# Side-chain swaps in a minibinder for a MerR family regulator

The target was a MerR family transcriptional regulator from Alphaproteobacteria, possibly a single domain of it.

Target sequence: MPHRTVTTARAAEIVGVGYEGLRSYLKRGLGGRAGMLPGFHKPGTDIHDDPNPRAKWKRFSVPDLCLFRMAKLLIDAGFTFEAANSVVSQQDLWSAFAHDRKPVPRLMAIWPPYGNHIIYEPDQMELLKKALEEAPEIVTLINLGEVHAHVLAALGSEGSPRADAEQSAA

Starting binder: MDELVKEILEVLDGKNEFLAYRLFYLYIIASEDLGVSEEEYLSVVKKGVKKYREEHGEIKSEGFDNVVLEVKKLLIENKEAVKD

Modelled complex:
């Protein structure tokens, strides 16, 4: 399953929002900087020529789901949509999730203005300790491994034909 | 690291791992939607990267979207021109 893609309906379920909630996020540009690609429709079609959310043609990778899950959790914690989107739109964050075949206990430190971040590898905890001595008064730490574990667990429970029957367009 | 990701990264001269993974996931979608093989896909990636470099020079982060768009365009064109 590490290289599966899912449609919008499956993505919403995995992320933990309603279908309309995820569609609202997507309309507002969630993860757009991460370079989401629609599926193929016609020869010669530009990947940006269909802004219409034909949900059954949109595909979301595991790293996309991780970013959406993070954004949902940040918004639940009180972040504005724009702040959450700035955090999850970082290329190095998407790449970290794309590189990992299984959850890796990385920590992401973020601070205002949001977009500021550092991703610490599991063997860099001493660097994190030192960085905190000079950090801003408030730093948020995000457990990237647990976000990844949530997404993969949800995908692992989908071994039945039911997932195919749930791919209805809105 | 997936072998296809390594091969894509070699096309990128060992640089821009983020772009390599974006192109890898484009393959996953193209394999599902267009039926392209890994070999066909790598050929298109090489052509797209070469075309981008000829027109724009070195690939930098602000150009990643354009590289992906070029590869997608070439995949569609190849599908139209050579259909098995």

Every structure and binding effect described here was computed, not measured.

## 1. E17R/L34P/L75I

The binder variant E17R/L34P/L75I was predicted to bind worse than the starting design, which remained the baseline. Binder E17 had hydrogen-bonded to target H99, while L34 and L75 lay against target F40. The variant could not be placed reliably. Proline in a helix was a likely liability, though the charge reversal at 17 may also have mattered.

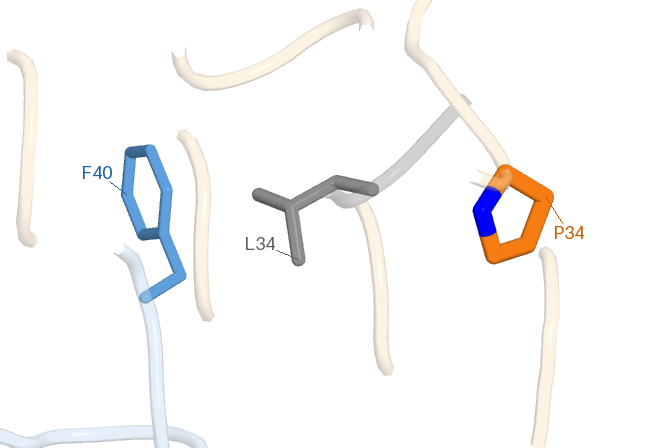
L34P beside target F40, overlaid on the baseline pose, with the old side chain gray, the new one orange and target residues blue. In every panel, a dashed line is a polar contact in that particular model; a bond that most other predictions lack is treated as absent in the text.

## 2. Y21W/L69A

Computed binding went down with Y21W/L69A. Binder Y21 had nestled against target W94, A98 and H99, whereas L69 had no persistent target contact. No dependable pose emerged. Tryptophan may have been too large for the tyrosine's site, or alanine may have weakened the binder's own packing.

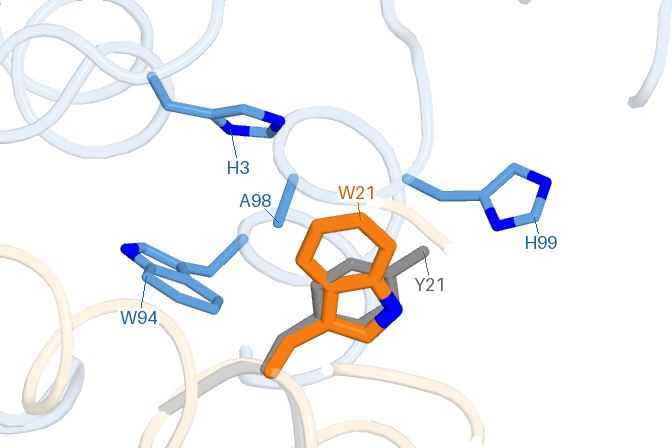
Y21W overlaid on the baseline pose, near target H3, W94, A98 and H99.

## 3. F24H/F64M

F24H/F64M was expected to reduce affinity. Binder F24 had rested on target H3, and F64 had only grazed target Q91. The variant's position was uncertain, and these modest contacts did not explain the decline.

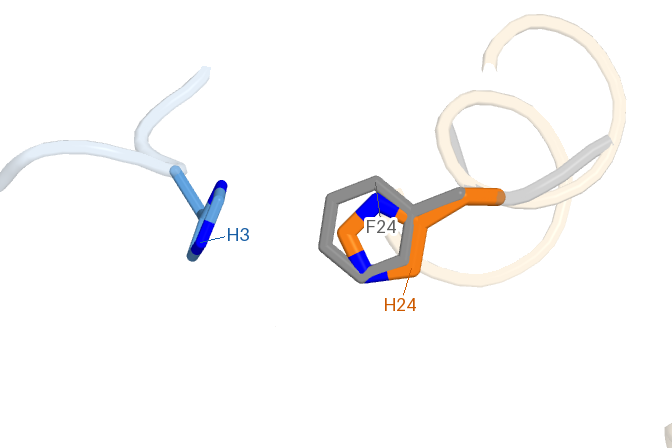
F24H overlaid on the baseline pose, beside target H3.

## 4. L34A/E80F

By the model, L34A/E80F was less likely to bind. Alanine shortened a side chain that had covered target F40, while phenylalanine replaced a charged residue that just brushed target G44. Lost nonpolar contact at 34 was a plausible cause, but there was no trustworthy pose to check.

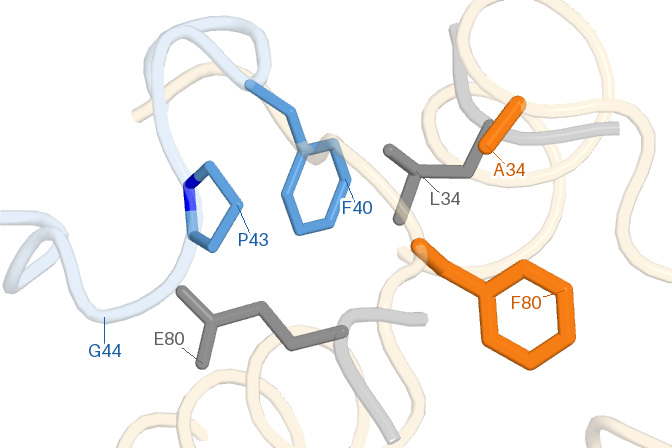
L34A and E80F overlaid on the baseline pose, with target F40, P43 and G44.

## 5. L26V/L69E

The variant L26V/L69E was predicted to bind worse. Binder L26 had also touched target F40, and valine is shorter and less suited to helices. Glutamate added charge at 69, which had no regular partner on the target. The complex was poorly defined, and either swap could have been responsible.

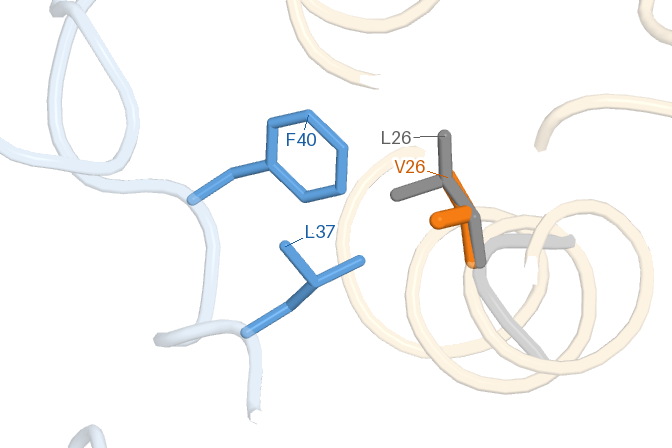
L26V overlaid on the baseline pose, near target L37 and F40.

## 6. F18V/D33Y/L75M

With F18V/D33Y/L75M, computed binding fell. Binder F18 had lain against target Q91 and W94, and L75 against target F40. Binder D33 had formed a salt bridge with target R59 and a hydrogen bond to the F40 backbone. No convincing pose was found, but tyrosine cannot replace a carboxylate's charge, so that salt bridge was presumably forfeited.

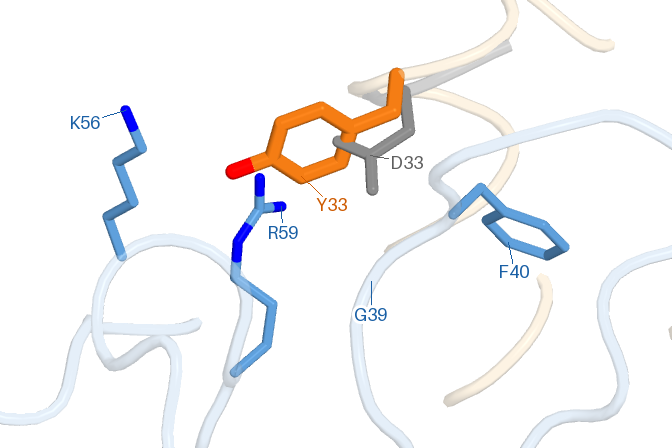
D33Y overlaid on the baseline pose, among target G39, F40, K56 and R59.

## 7. E17I/I29H/L34V

A reduction in affinity was expected for E17I/I29H/L34V, whose placement was also unresolved. Isoleucine could not reproduce E17's side-chain hydrogen bond to target H99. Histidine brought polarity to where I29 had fitted against target L37, F40 and R59, and valine shortened L34 beside F40. Any of these could have contributed.

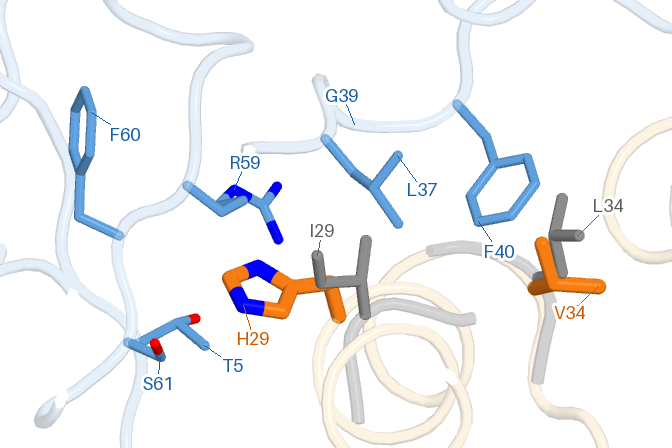
I29H and L34V overlaid on the baseline pose, with target residues including L37, F40 and R59.

## 8. D2E/F18S/K72P

D2E/F18S/K72P made the binder less likely to bind, by the model. Glutamate kept the charge with which D2 had paired with target R101, but serine removed the ring beside target Q91 and W94. Proline replaced a lysine touching target F40 and may have distorted the binder's fourth helix. The variant had no reliable pose.

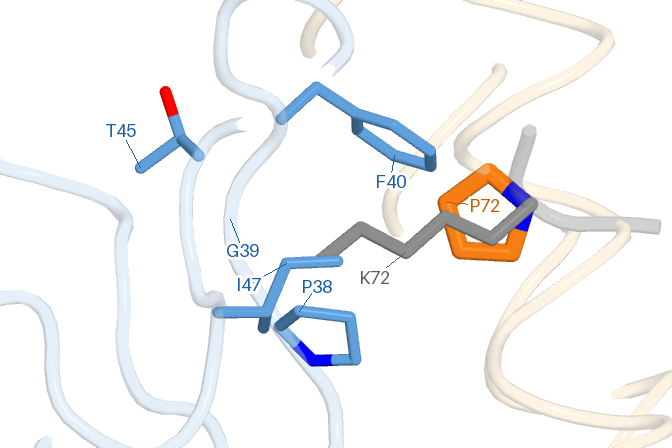
K72P near target P38, G39, F40, T45 and I47.

## 9. F18Y/F24Y/I28Q

Computed binding went up with F18Y/F24Y/I28Q, which became the baseline. Binder Y18 kept phenylalanine's contacts with target Q91 and W94. Y24 no longer held against target H3, but Q28 settled there, where isoleucine had made only glancing contact.

Elsewhere, binder D33, L34 and D65 gained contacts with target H41, I47 and R33, respectively. The benefit may have come from this broader fit, and no single swap could be credited.

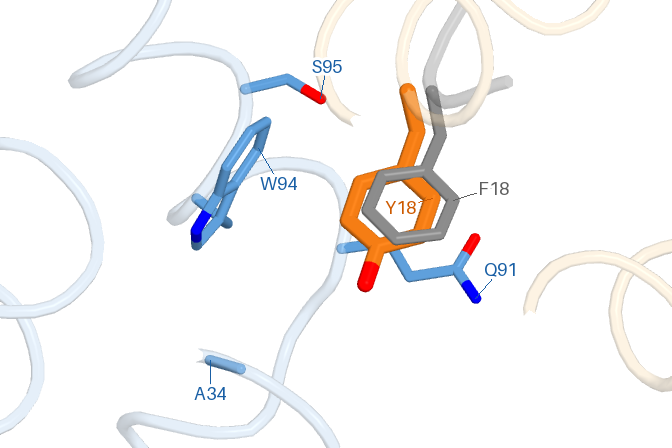
F18Y beside target A34, Q91, W94 and S95.

## 10. Y25V/I29W

Y25V/I29W was predicted to bind far worse than the new baseline. Binder Y25 had spanned target S61, P63, W94 and A98, hydrogen-bonding to the A98 backbone. I29 had sat against target T5, F40 and R59. Although the variant's pose was unclear, valine probably left a gap, and tryptophan may have crowded its site.

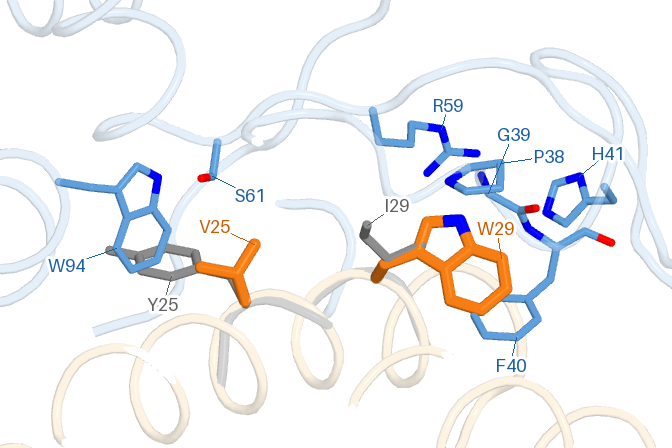
Y25V and I29W overlaid on the baseline pose, with target residues including F40, R59, S61 and W94.

## 11. Y18D/Q28I/I76M

Y18D/Q28I/I76M was expected to reduce affinity sharply. Aspartate replaced the ring against target Q91 and W94, while the other swaps altered residues touching target H3 and F40. The model gave no firm placement. A negative charge at 18, near target D92, may have been unfavorable, but that swap was not tested alone.

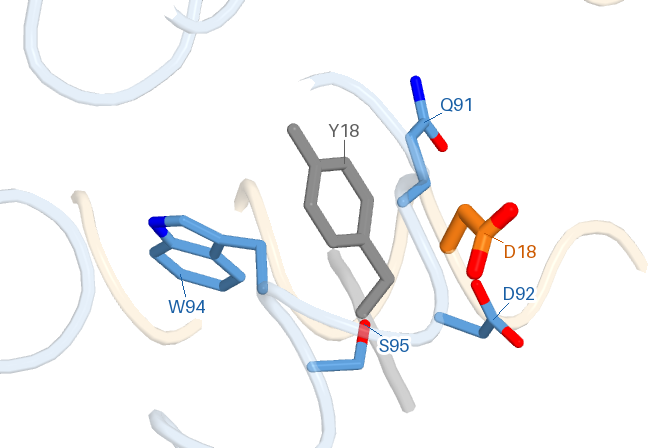
Y18D near target Q91, D92, W94 and S95.

## 12. Y18N/I76D

Y18N/I76D was expected to enhance affinity, and both swaps were carried forward. Binder N18 still touched target W94, lost its contact with Q91 and added a hydrogen bond to S95. D76 stayed against target F40. Binder Y24 gained a hydrogen bond to target D100, and Y25 reached target V62. Meanwhile, binder D33 and L34 lost target H41 and I47, and K72 lost a hydrogen bond to the target's P38 backbone.

Position 18 evidently did not require a ring. A neutral amide may have suited this partly polar site, though D76 could have shared the credit.

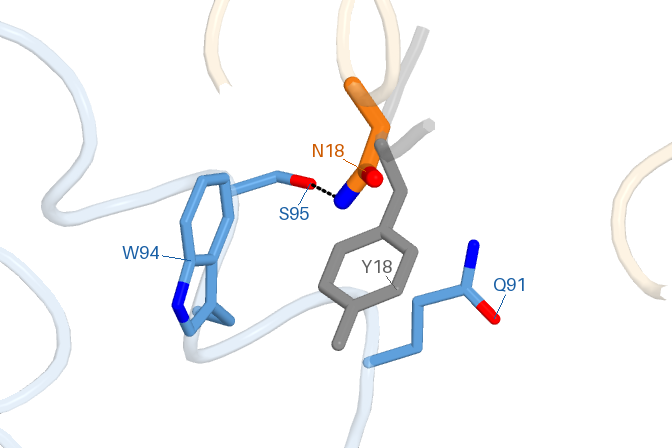
Y18N beside target Q91, W94 and S95.

## 13. Q28I/K72M

Computed binding dropped steeply with Q28I/K72M. Binder Q28 had by now formed a hydrogen bond to the backbone of target R4, which isoleucine's side chain cannot make. Methionine removed the charge from a residue lying against target P38 and F40. With no credible pose, the two effects could not be separated.

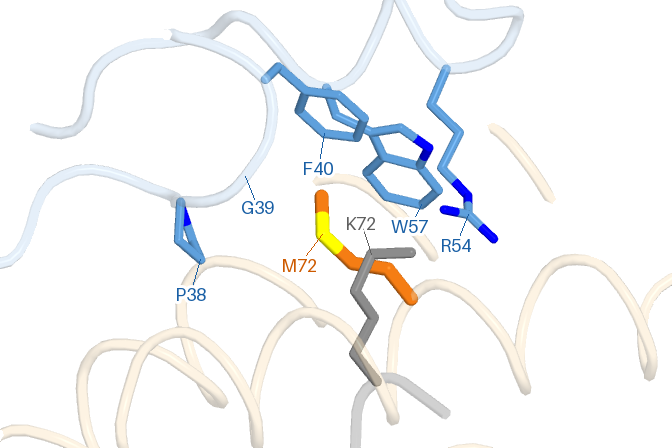
K72M near target P38, G39, F40, R54 and W57.

## 14. Y24F/Q28I/L34F

By the model, Y24F/Q28I/L34F was much less likely to bind. The first two swaps removed the groups that had hydrogen-bonded to target D100 and the R4 backbone, while F34 added bulk where leucine had met target F40. The arrangement was uncertain, but those polar links may have been lost without compensation.

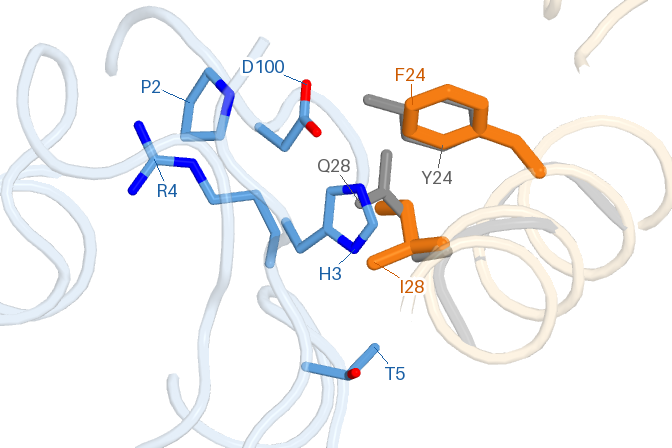
Y24F and Q28I overlaid on the baseline pose, with target P2, H3, R4, T5 and D100.

## 15. Q28I/L34F/K72M

Q28I/L34F/K72M was predicted to bind better and became the baseline. The pose shifted: binder F34 now lay against target K56 and W57, and M72 against target L37, P38 and W57, both having left F40. I28 traded the R4 hydrogen bond for contact with target H3. Binder N18 left target W94 but hydrogen-bonded to the backbones of A34 and Q91. Binder R22 bonded to the target's R33 backbone, and Y24 let go of target D100.

This variant differed from variant 13 only by L34F, so that swap reversed the outcome in this background. Yet variant 14 also carried F34, with F24 and K72. A reasonable inference was that F34 needed suitable partners, perhaps M72 sharing the nonpolar surface of target W57.

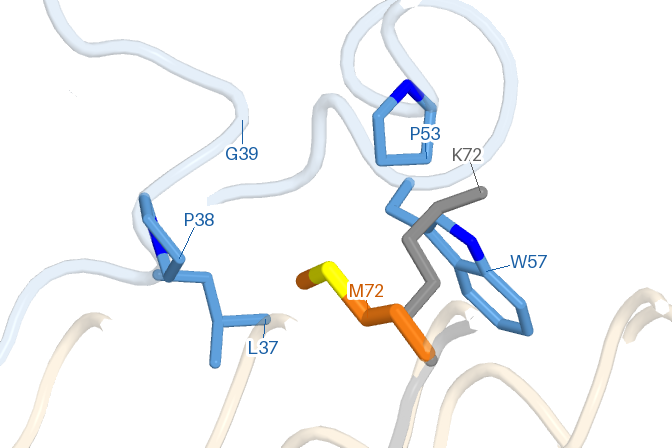
K72M with the old binder overlaid on the new pose, near target L37, P38, G39, P53 and W57.

## What the target wants from a binder

Variant 15 was the best overall, with a confidently modelled interface and far better predicted binding than the start. It carried F18N/F24Y/L34F/K72M/I76D, with position 28 back at isoleucine.

Final binder: MDELVKEILEVLDGKNENLAYRLYYLYIIASEDFGVSEEEYLSVVKKGVKKYREEHGEIKSEGFDNVVLEVMKLLDENKEAVKD

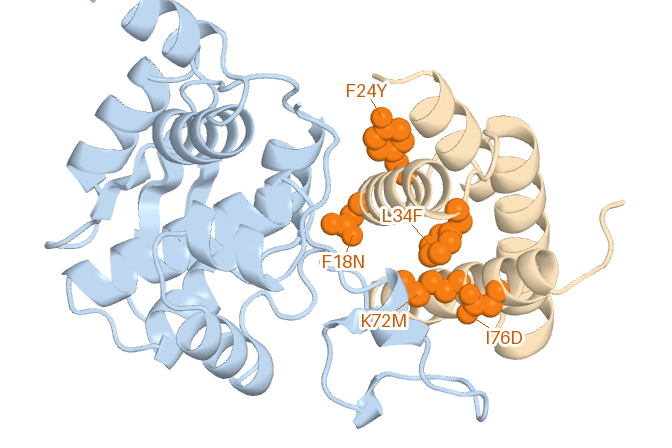
The final complex, with the target pale blue, the binder pale orange and side chains that differ from the start as orange spheres.

The predictions favored nonpolar coverage of two target tryptophans. Binder L26, I29, A30, F34, M72 and L75 surrounded target W57, which took over the central role F40 had played at the start. Binder Y21 and Y25 supplied rings against target W94, while Y24, Y25 and I28 met target H3.

Among polar groups, the predictions favored a neutral amide at binder position 18, bonded to target S95 and nearby backbone. Acidic binder residues D2, D33 and D76 paired with target R101, R59 and K56, respectively. Binder K79 remained near target K56, a possible repulsion that went untested.

The predictions argued against helical prolines, smaller side chains at binder positions 25, 26 and 34, tryptophan at 21 or 29, aspartate at 18 and loss of the acid at 33. Each warning came from combined swaps and was therefore tentative. Context mattered throughout: I28, F34 and M72 each appeared in variants predicted to bind far worse, yet the model favored all three together.